Mutating a minibinder against a bacterial ubiquinone-binding protein

A leucine on one strand of the target offers a binder two things at once: a hydrophobic side chain to cover and a backbone to pair with. The target is a ubiquinone-binding protein from a Gammaproteobacteria bacterium, and its partner is a 66-residue minibinder.

Target sequence: MPQINRSALMPFSQKDIFNLVNDVEAYPDFLPWCSSAKVLEKTCDQVLAKLTLKKVGVSYELVTRNRLSPFNLIDIEFVEGPLQSLKGVWLFTELGDLGCKVEMSLSFELKKRFIDKAMGTLLENAAEDMVSLFSARAASVLTEL

Starting binder sequence: MKSIRIKEYPDYVDIILEPEEPDEEPEPEILLEVLRYARKNGLDLHVDYDSPPKNGKYTIKFKKRR

In silico complex, binder last:
């Protein structure tokens, strides 16, 4: 039920933003809550990745499978981690030759038996900041339209 | 689209979109026109906004360039 939604307009092409988001191994370079990211398996339409998320003194490992629909959609599926479930979607909509609408939605459910509030807060904060952090990254590494 | 309002402040410009139906997403054509306005007026085009809308309106806040 609880779902975090963020939207942005970015003056970059749909393809460039899609490729930026799909470059999972670069996440530790600019996402402060991500200490490592490793692609375990990659095909033309899927990326299986292990992310290490960090909060002061505590780290968590999360395995996700991204299903790719270039260059307009990335579906994020939960595979393994300290959660009951996680679902995410990135949507990219080209806005003429001026930019791209970027939408991100994320929802997750903590395990009923042993609720880890620190993990929940970490994921919530990460989801709320994610689009802004990608916008800042795009500004530093991409060429504006 | 029911209305588009522009409110200018010293450091930013709010573009307020009111859709015909509650929770209707702005069409890409409308957002393109918003970006055209922002580009023409020298605004910073890196902007995020909340979805779903608040009180039936989307407020897109463009910072003025320094």

That leucine is the target's Leu9. The binder's third strand runs alongside it, while its first helix lies across target Leu9, Leu95 and Leu98. Every structure and every effect on binding here comes from computation, not experiment. Each design is made from the running best, initially the starting binder, and compared with it.

1. Is H46F favourable or unfavourable for binding? Prediction: Neither; it looks neutral. In a binder loop, His46 rests against target Pro11, Phe12 and Ala139, whereas phenylalanine meets target Met10 and Ser135. One set of contacts seems to offset the other, and the starting binder remains the running best.

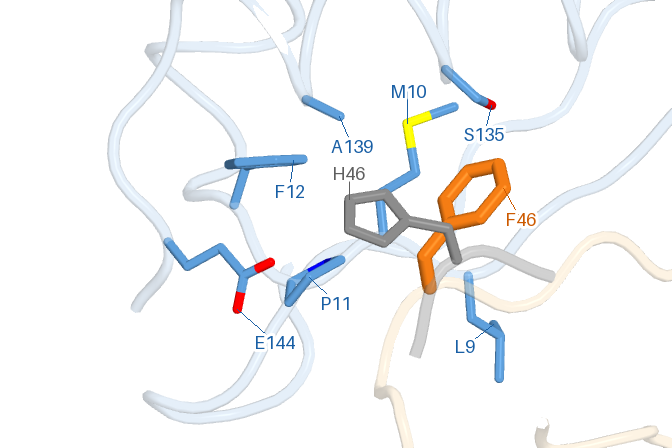
H46F, with the old side chain in gray, the new in orange, and target residues including Met10, Pro11 and Ser135 in blue. Only one of the repeated predictions is pictured each time, with dashes for its possible hydrogen bonds; the text follows the consensus of the predictions, so the two can differ.

2. How does L35I rate as a modification to the binder? Prediction: Harmful to binding, most likely. Leu35, on the first helix, touches target Leu9, Leu95 and Leu98, and so does isoleucine. The contacts do not explain the loss, though branching next to the backbone may suit the helix less well.

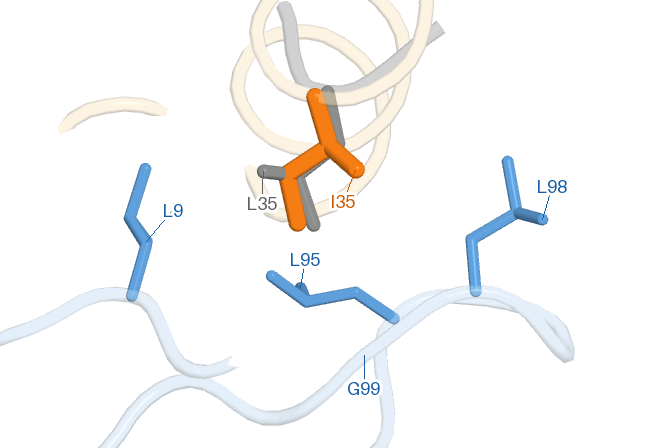
L35I beside target Leu9, Leu95 and Leu98.

3. Does L31Q improve or worsen binding to the target? Prediction: Worsens it. Leu31, on the same helix, contacts target Leu9, Leu95 and Lys101. Glutamine keeps the last two and hydrogen-bonds to the lysine, but leaves Leu9. Despite added contacts elsewhere, a polar amide is probably a poor exchange beside these leucines.

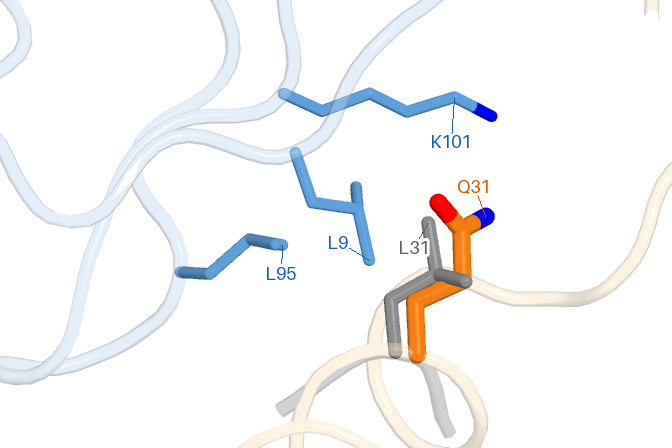
L31Q with target Leu9, Leu95 and Lys101.

4. What is the call on L35R: keep, cut, or indifferent? Prediction: Cut; binding worsens greatly. Binder Leu35 nestles among three target leucines, and with arginine there the binder cannot be placed reliably. A plausible cause is the cost of burying a charge in a hydrophobic patch.

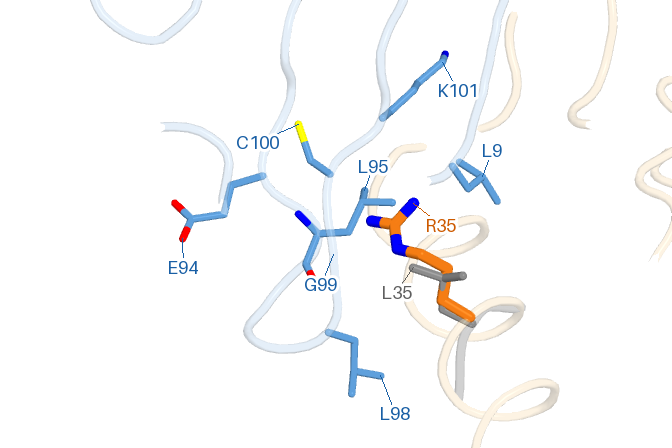
L35R laid onto the earlier design's pose, near target Leu9, Leu95 and Leu98.

5. Are R36L and L45K together favourable or unfavourable for binding? Prediction: Unfavourable. At helix position 36, leucine touches target Leu98 as arginine does. At loop position 45, lysine retains target Pro11, adds target Glu144 and hydrogen-bonds to the backbone of target Leu145. These extra contacts leave the decline unexplained, and neither mutation can be blamed alone.

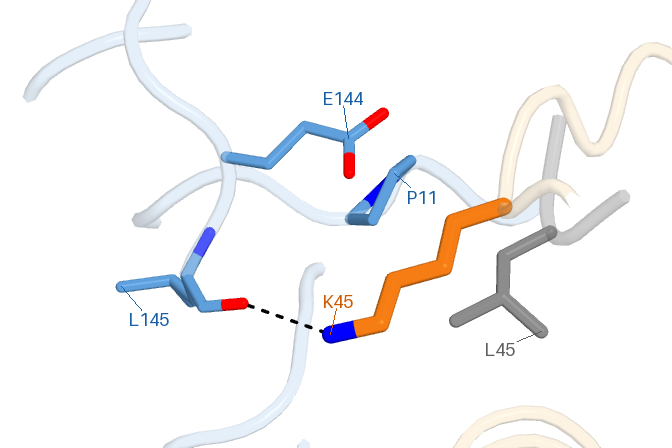
L45K with target Pro11, Glu144 and Leu145.

6. How does R39M rate as a change to binding? Prediction: Harmful, most likely. Arg39, on the binder's first helix, hydrogen-bonds to the backbone of target Leu145. Methionine cannot do so and leans on target Leu98 instead, while binder Asp48 loses its bond to target Ser132. The arginine's polar link seems worth more than the added packing.

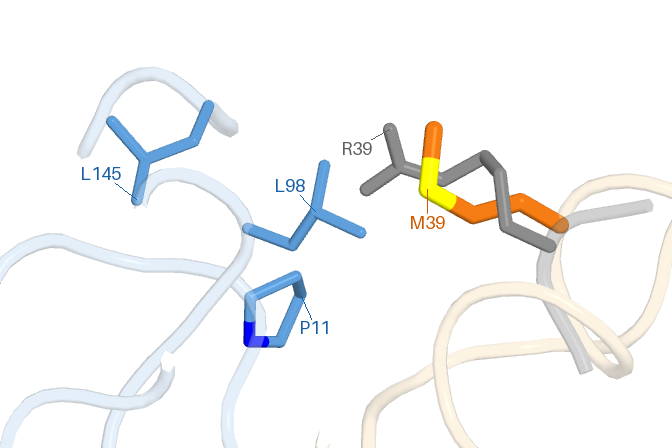
R39M with target Pro11, Leu98 and Leu145.

7. Does H46N improve or worsen binding? Prediction: Improves it. Asparagine keeps the loop against target Pro11, gives up target Phe12 and Ala139, and hydrogen-bonds to both backbone and side chain of target Ser135. Those bonds may supply what histidine and phenylalanine lack. Elsewhere, binder Leu32 gains target Leu95 and binder Tyr49 gains target Ala8, while binder Asp48 loses its hydrogen bond. H46N is carried forward.

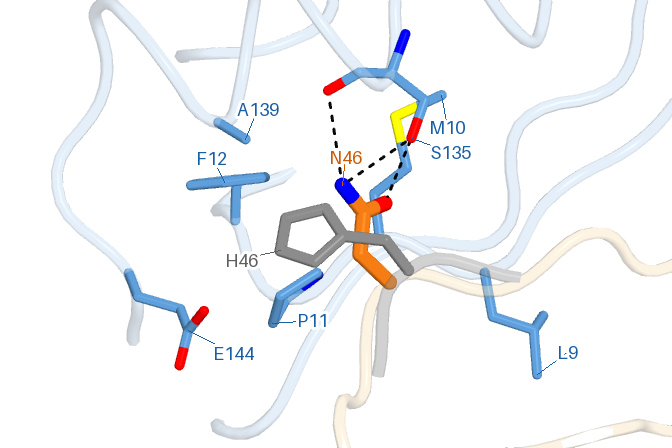
H46N among target Pro11, Phe12, Ser135 and Ala139.

8. Keep, cut, or indifferent on R39P? Prediction: Cut; binding is far worse. The mutation removes the binder side chain that bonds to target Leu145, and no dependable bound arrangement emerges. Proline also lacks the backbone amide hydrogen a helix uses, which may be why it fares worse than methionine.

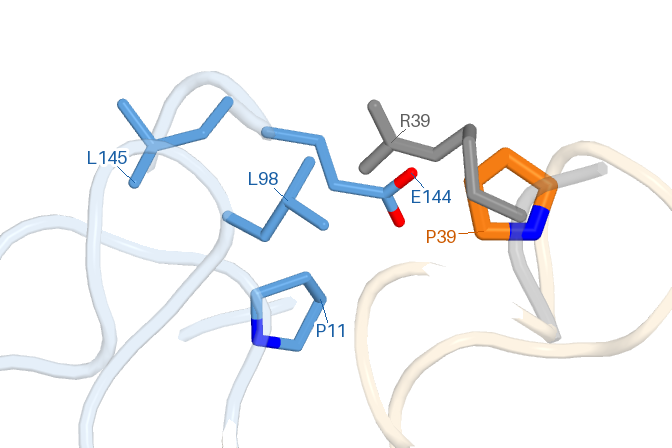
R39P laid onto the earlier design's pose, near target Leu98, Glu144 and Leu145.

9. With binder Asn46 in place, is L35I favourable or unfavourable for binding? Prediction: Strongly unfavourable. Both side chains again reach target Leu9, Leu95 and Leu98, so the contacts explain neither the loss nor its greater size. The repeat suggests that leucine's shape matters as well as its hydrophobicity.

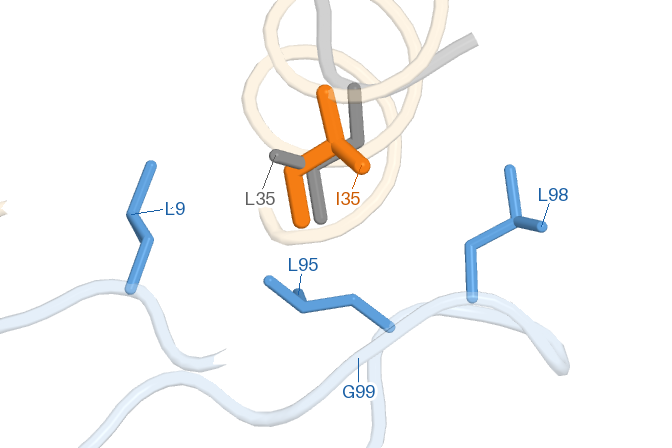
L35I with target Leu9, Leu95, Leu98 and Gly99.

10. How do L31V and Y49I rate as a pair? Prediction: Very harmful to binding, most likely. In the running best, Leu31 touches target Leu95 and Lys101. Binder Tyr49, on the third strand, pairs backbones with target Ser7 and lies over target Ala8, Leu9 and Lys101. The variant's placement is too uncertain to read contacts from. Both replacements are smaller and may leave gaps, but their effects cannot be separated.

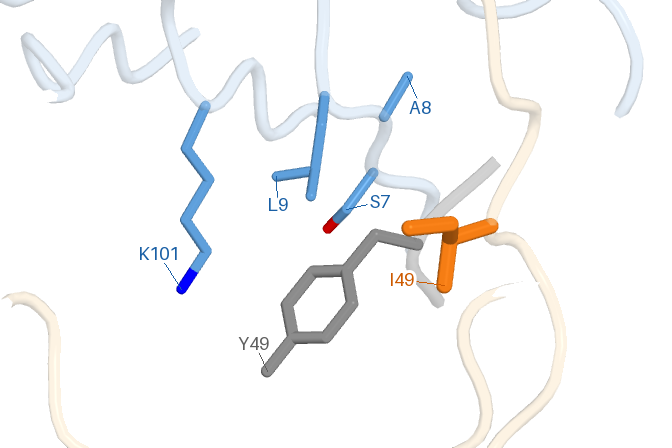
Y49I laid onto the earlier design's pose, near target Ser7, Ala8, Leu9 and Lys101.

11. Does D48S improve or worsen binding to the target? Prediction: Improves it greatly. By now Asp48, on the binder's third strand, only grazes target Ser7, Ala8 and Ser132. Serine settles against Ala8, while binder Tyr49 loses touch with target Lys101. The gain may come from removing a charge that has no good partner at the interface. D48S joins the running best.

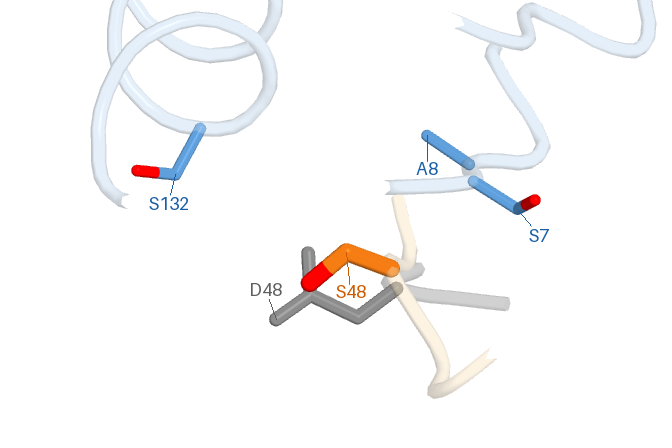
D48S with target Ser7, Ala8 and Ser132.

12. What is the call on E25R: keep, cut, or indifferent? Prediction: Indifferent; binding is flat. Glu25, in a binder loop, forms a salt bridge with target Lys101 but also sits near the like charge of target Glu103. Arginine makes no lasting contact. Losing an attraction and a repulsion together may cancel out, and Glu25 stays.

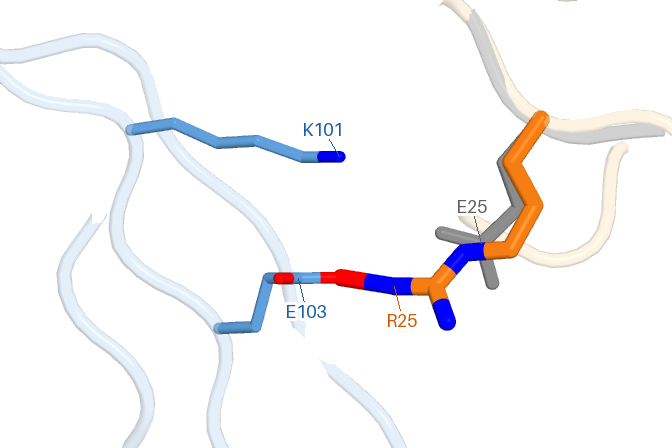
E25R with target Lys101 and Glu103.

13. Is P52Q favourable or unfavourable for binding? Prediction: Unfavourable. Proline and glutamine at this loop position both merely brush target Asn5, and binder Asn46 gains packing against target Ser135. The contacts offer no reason for the loss; perhaps proline's rigidity helps set the loop.

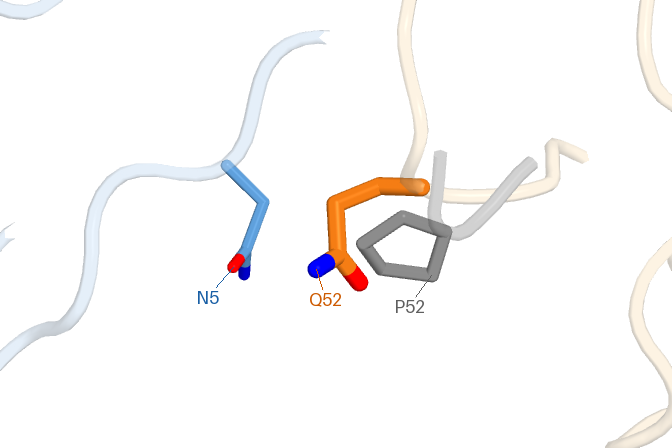
P52Q beside target Asn5.

14. How do L32R and N46S rate together? Prediction: Very harmful to binding, most likely. On the helix, Leu32 touches target Gly96 and Leu98, whereas arginine touches target Leu95 and Leu98. Binder Ser46 leaves target Pro11, hydrogen-bonds to the backbone of target Leu9, and holds target Ser135 through its own backbone. Binder Val47 loses both its backbone pairing and its packing with Leu9, and binder Pro28 leaves target Thr93. Disrupted strand pairing is a likely cause, though it cannot be assigned to either mutation.

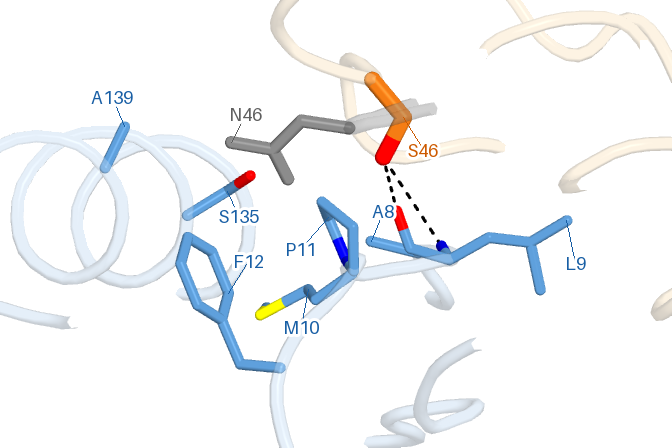
N46S with target Leu9, Pro11 and Ser135.

15. Do R39P and P52D improve or worsen binding? Prediction: They worsen it greatly. Binder Arg39 bonds to target Leu145 and binder Pro52 skims target Asn5, but the variant gives no trustworthy complex to compare. R39P alone is already very damaging in design 8, so it could account for this result. The effect of P52D is unknown.

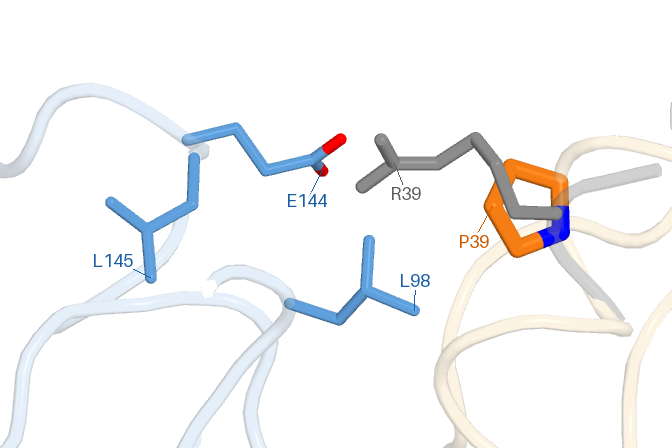
R39P overlaid on the earlier design's pose, with target Leu98, Glu144 and Leu145.

16. Keep, cut, or indifferent on P28D with S48T? Prediction: Keep; binding improves. On the first helix, Pro28 rests on target Thr93. Aspartate instead touches target Leu95 and takes over the salt bridge to target Lys101 from binder Glu25. On the strand, threonine contacts target Ser132 where serine contacts target Ala8. Either the relocated charge pair or the added methyl group could help, and both mutations are carried forward.

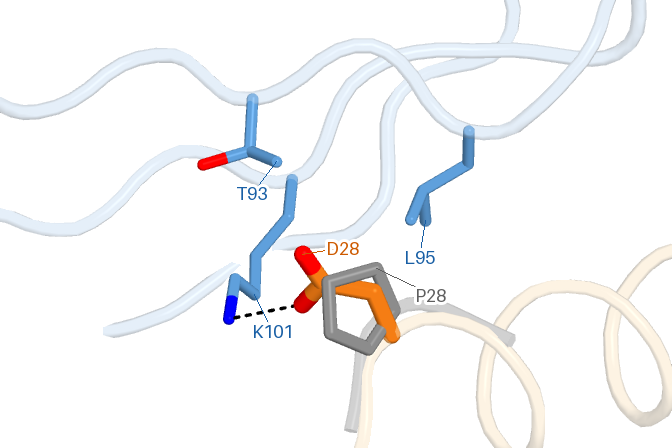
P28D with target Thr93, Leu95 and Lys101.

17. Is Y49A favourable or unfavourable for binding? Prediction: Strongly unfavourable. Binder Tyr49 covers target Ser7, Ala8 and Leu9 and shares a backbone hydrogen bond with Ser7. Alanine hardly reaches that strand, and the bond disappears. Binder Leu31 also loses target Lys101, and binder Thr48 loses target Ser132, suggesting that the ring helps seat the surrounding interface.

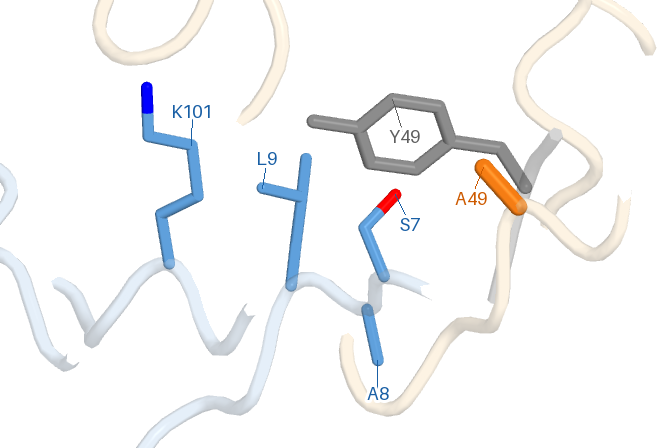
Y49A with target Ser7, Ala8 and Leu9.

18. How does L32I rate as a modification to the binder? Prediction: Neutral for binding, most likely. Leu32 spans target Leu95, Gly96 and Leu98, while isoleucine keeps only Leu95. Binder Arg39 replaces binder Arg36 against target Leu98, perhaps compensating. This helix position seems more tolerant than position 35, and the running best is unchanged.

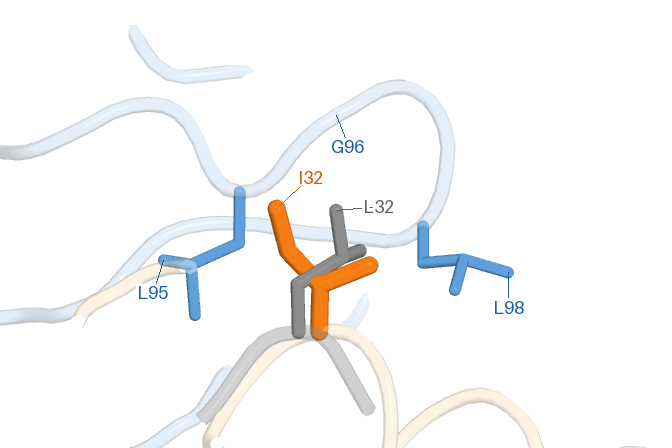
L32I with target Leu95, Gly96 and Leu98.

The overall best is design 16, which carries P28D, H46N and D48T relative to the start. It is predicted to bind far better than the starting binder, and its interface is modelled with confidence.

Final binder sequence: MKSIRIKEYPDYVDIILEPEEPDEEPEDEILLEVLRYARKNGLDLNVTYDSPPKNGKYTIKFKKRR

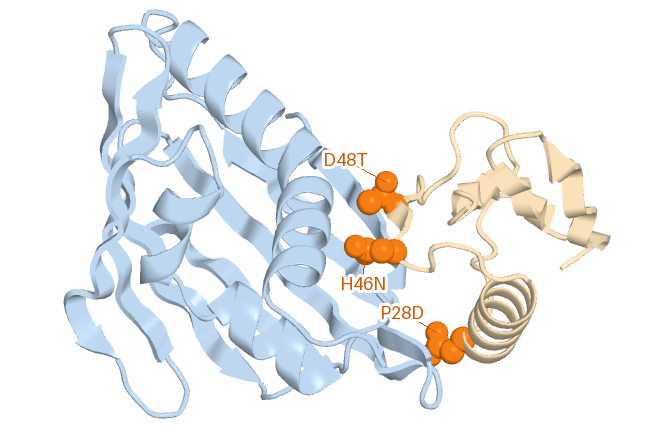
The whole final complex, with the target pale blue, the binder pale orange, and side chains that differ from the start as orange spheres.

What does this target want from a binder? The predictions favour a helix that covers target Leu9, Leu95 and Leu98, with leucine at binder positions 31 and 35 and leucine or isoleucine at 32. Beside it they favour a strand paired with target Ser7 and Leu9, carrying Val47 and the large ring of Tyr49.

Around that core, they favour polar groups with partners: binder Asn46 for target Ser135, and binder Arg39 for the backbone of target Leu145. Binder position 48 does best small and uncharged, as serine or threonine. Binder Asp28 pairs with target Lys101, though its predicted benefit is seen only together with Thr48.

The predictions argue against arginine or isoleucine at binder position 35, glutamine at 31, proline or methionine at 39, alanine at 49 and glutamine at 52. Extra contacts alone do not ensure better predicted binding.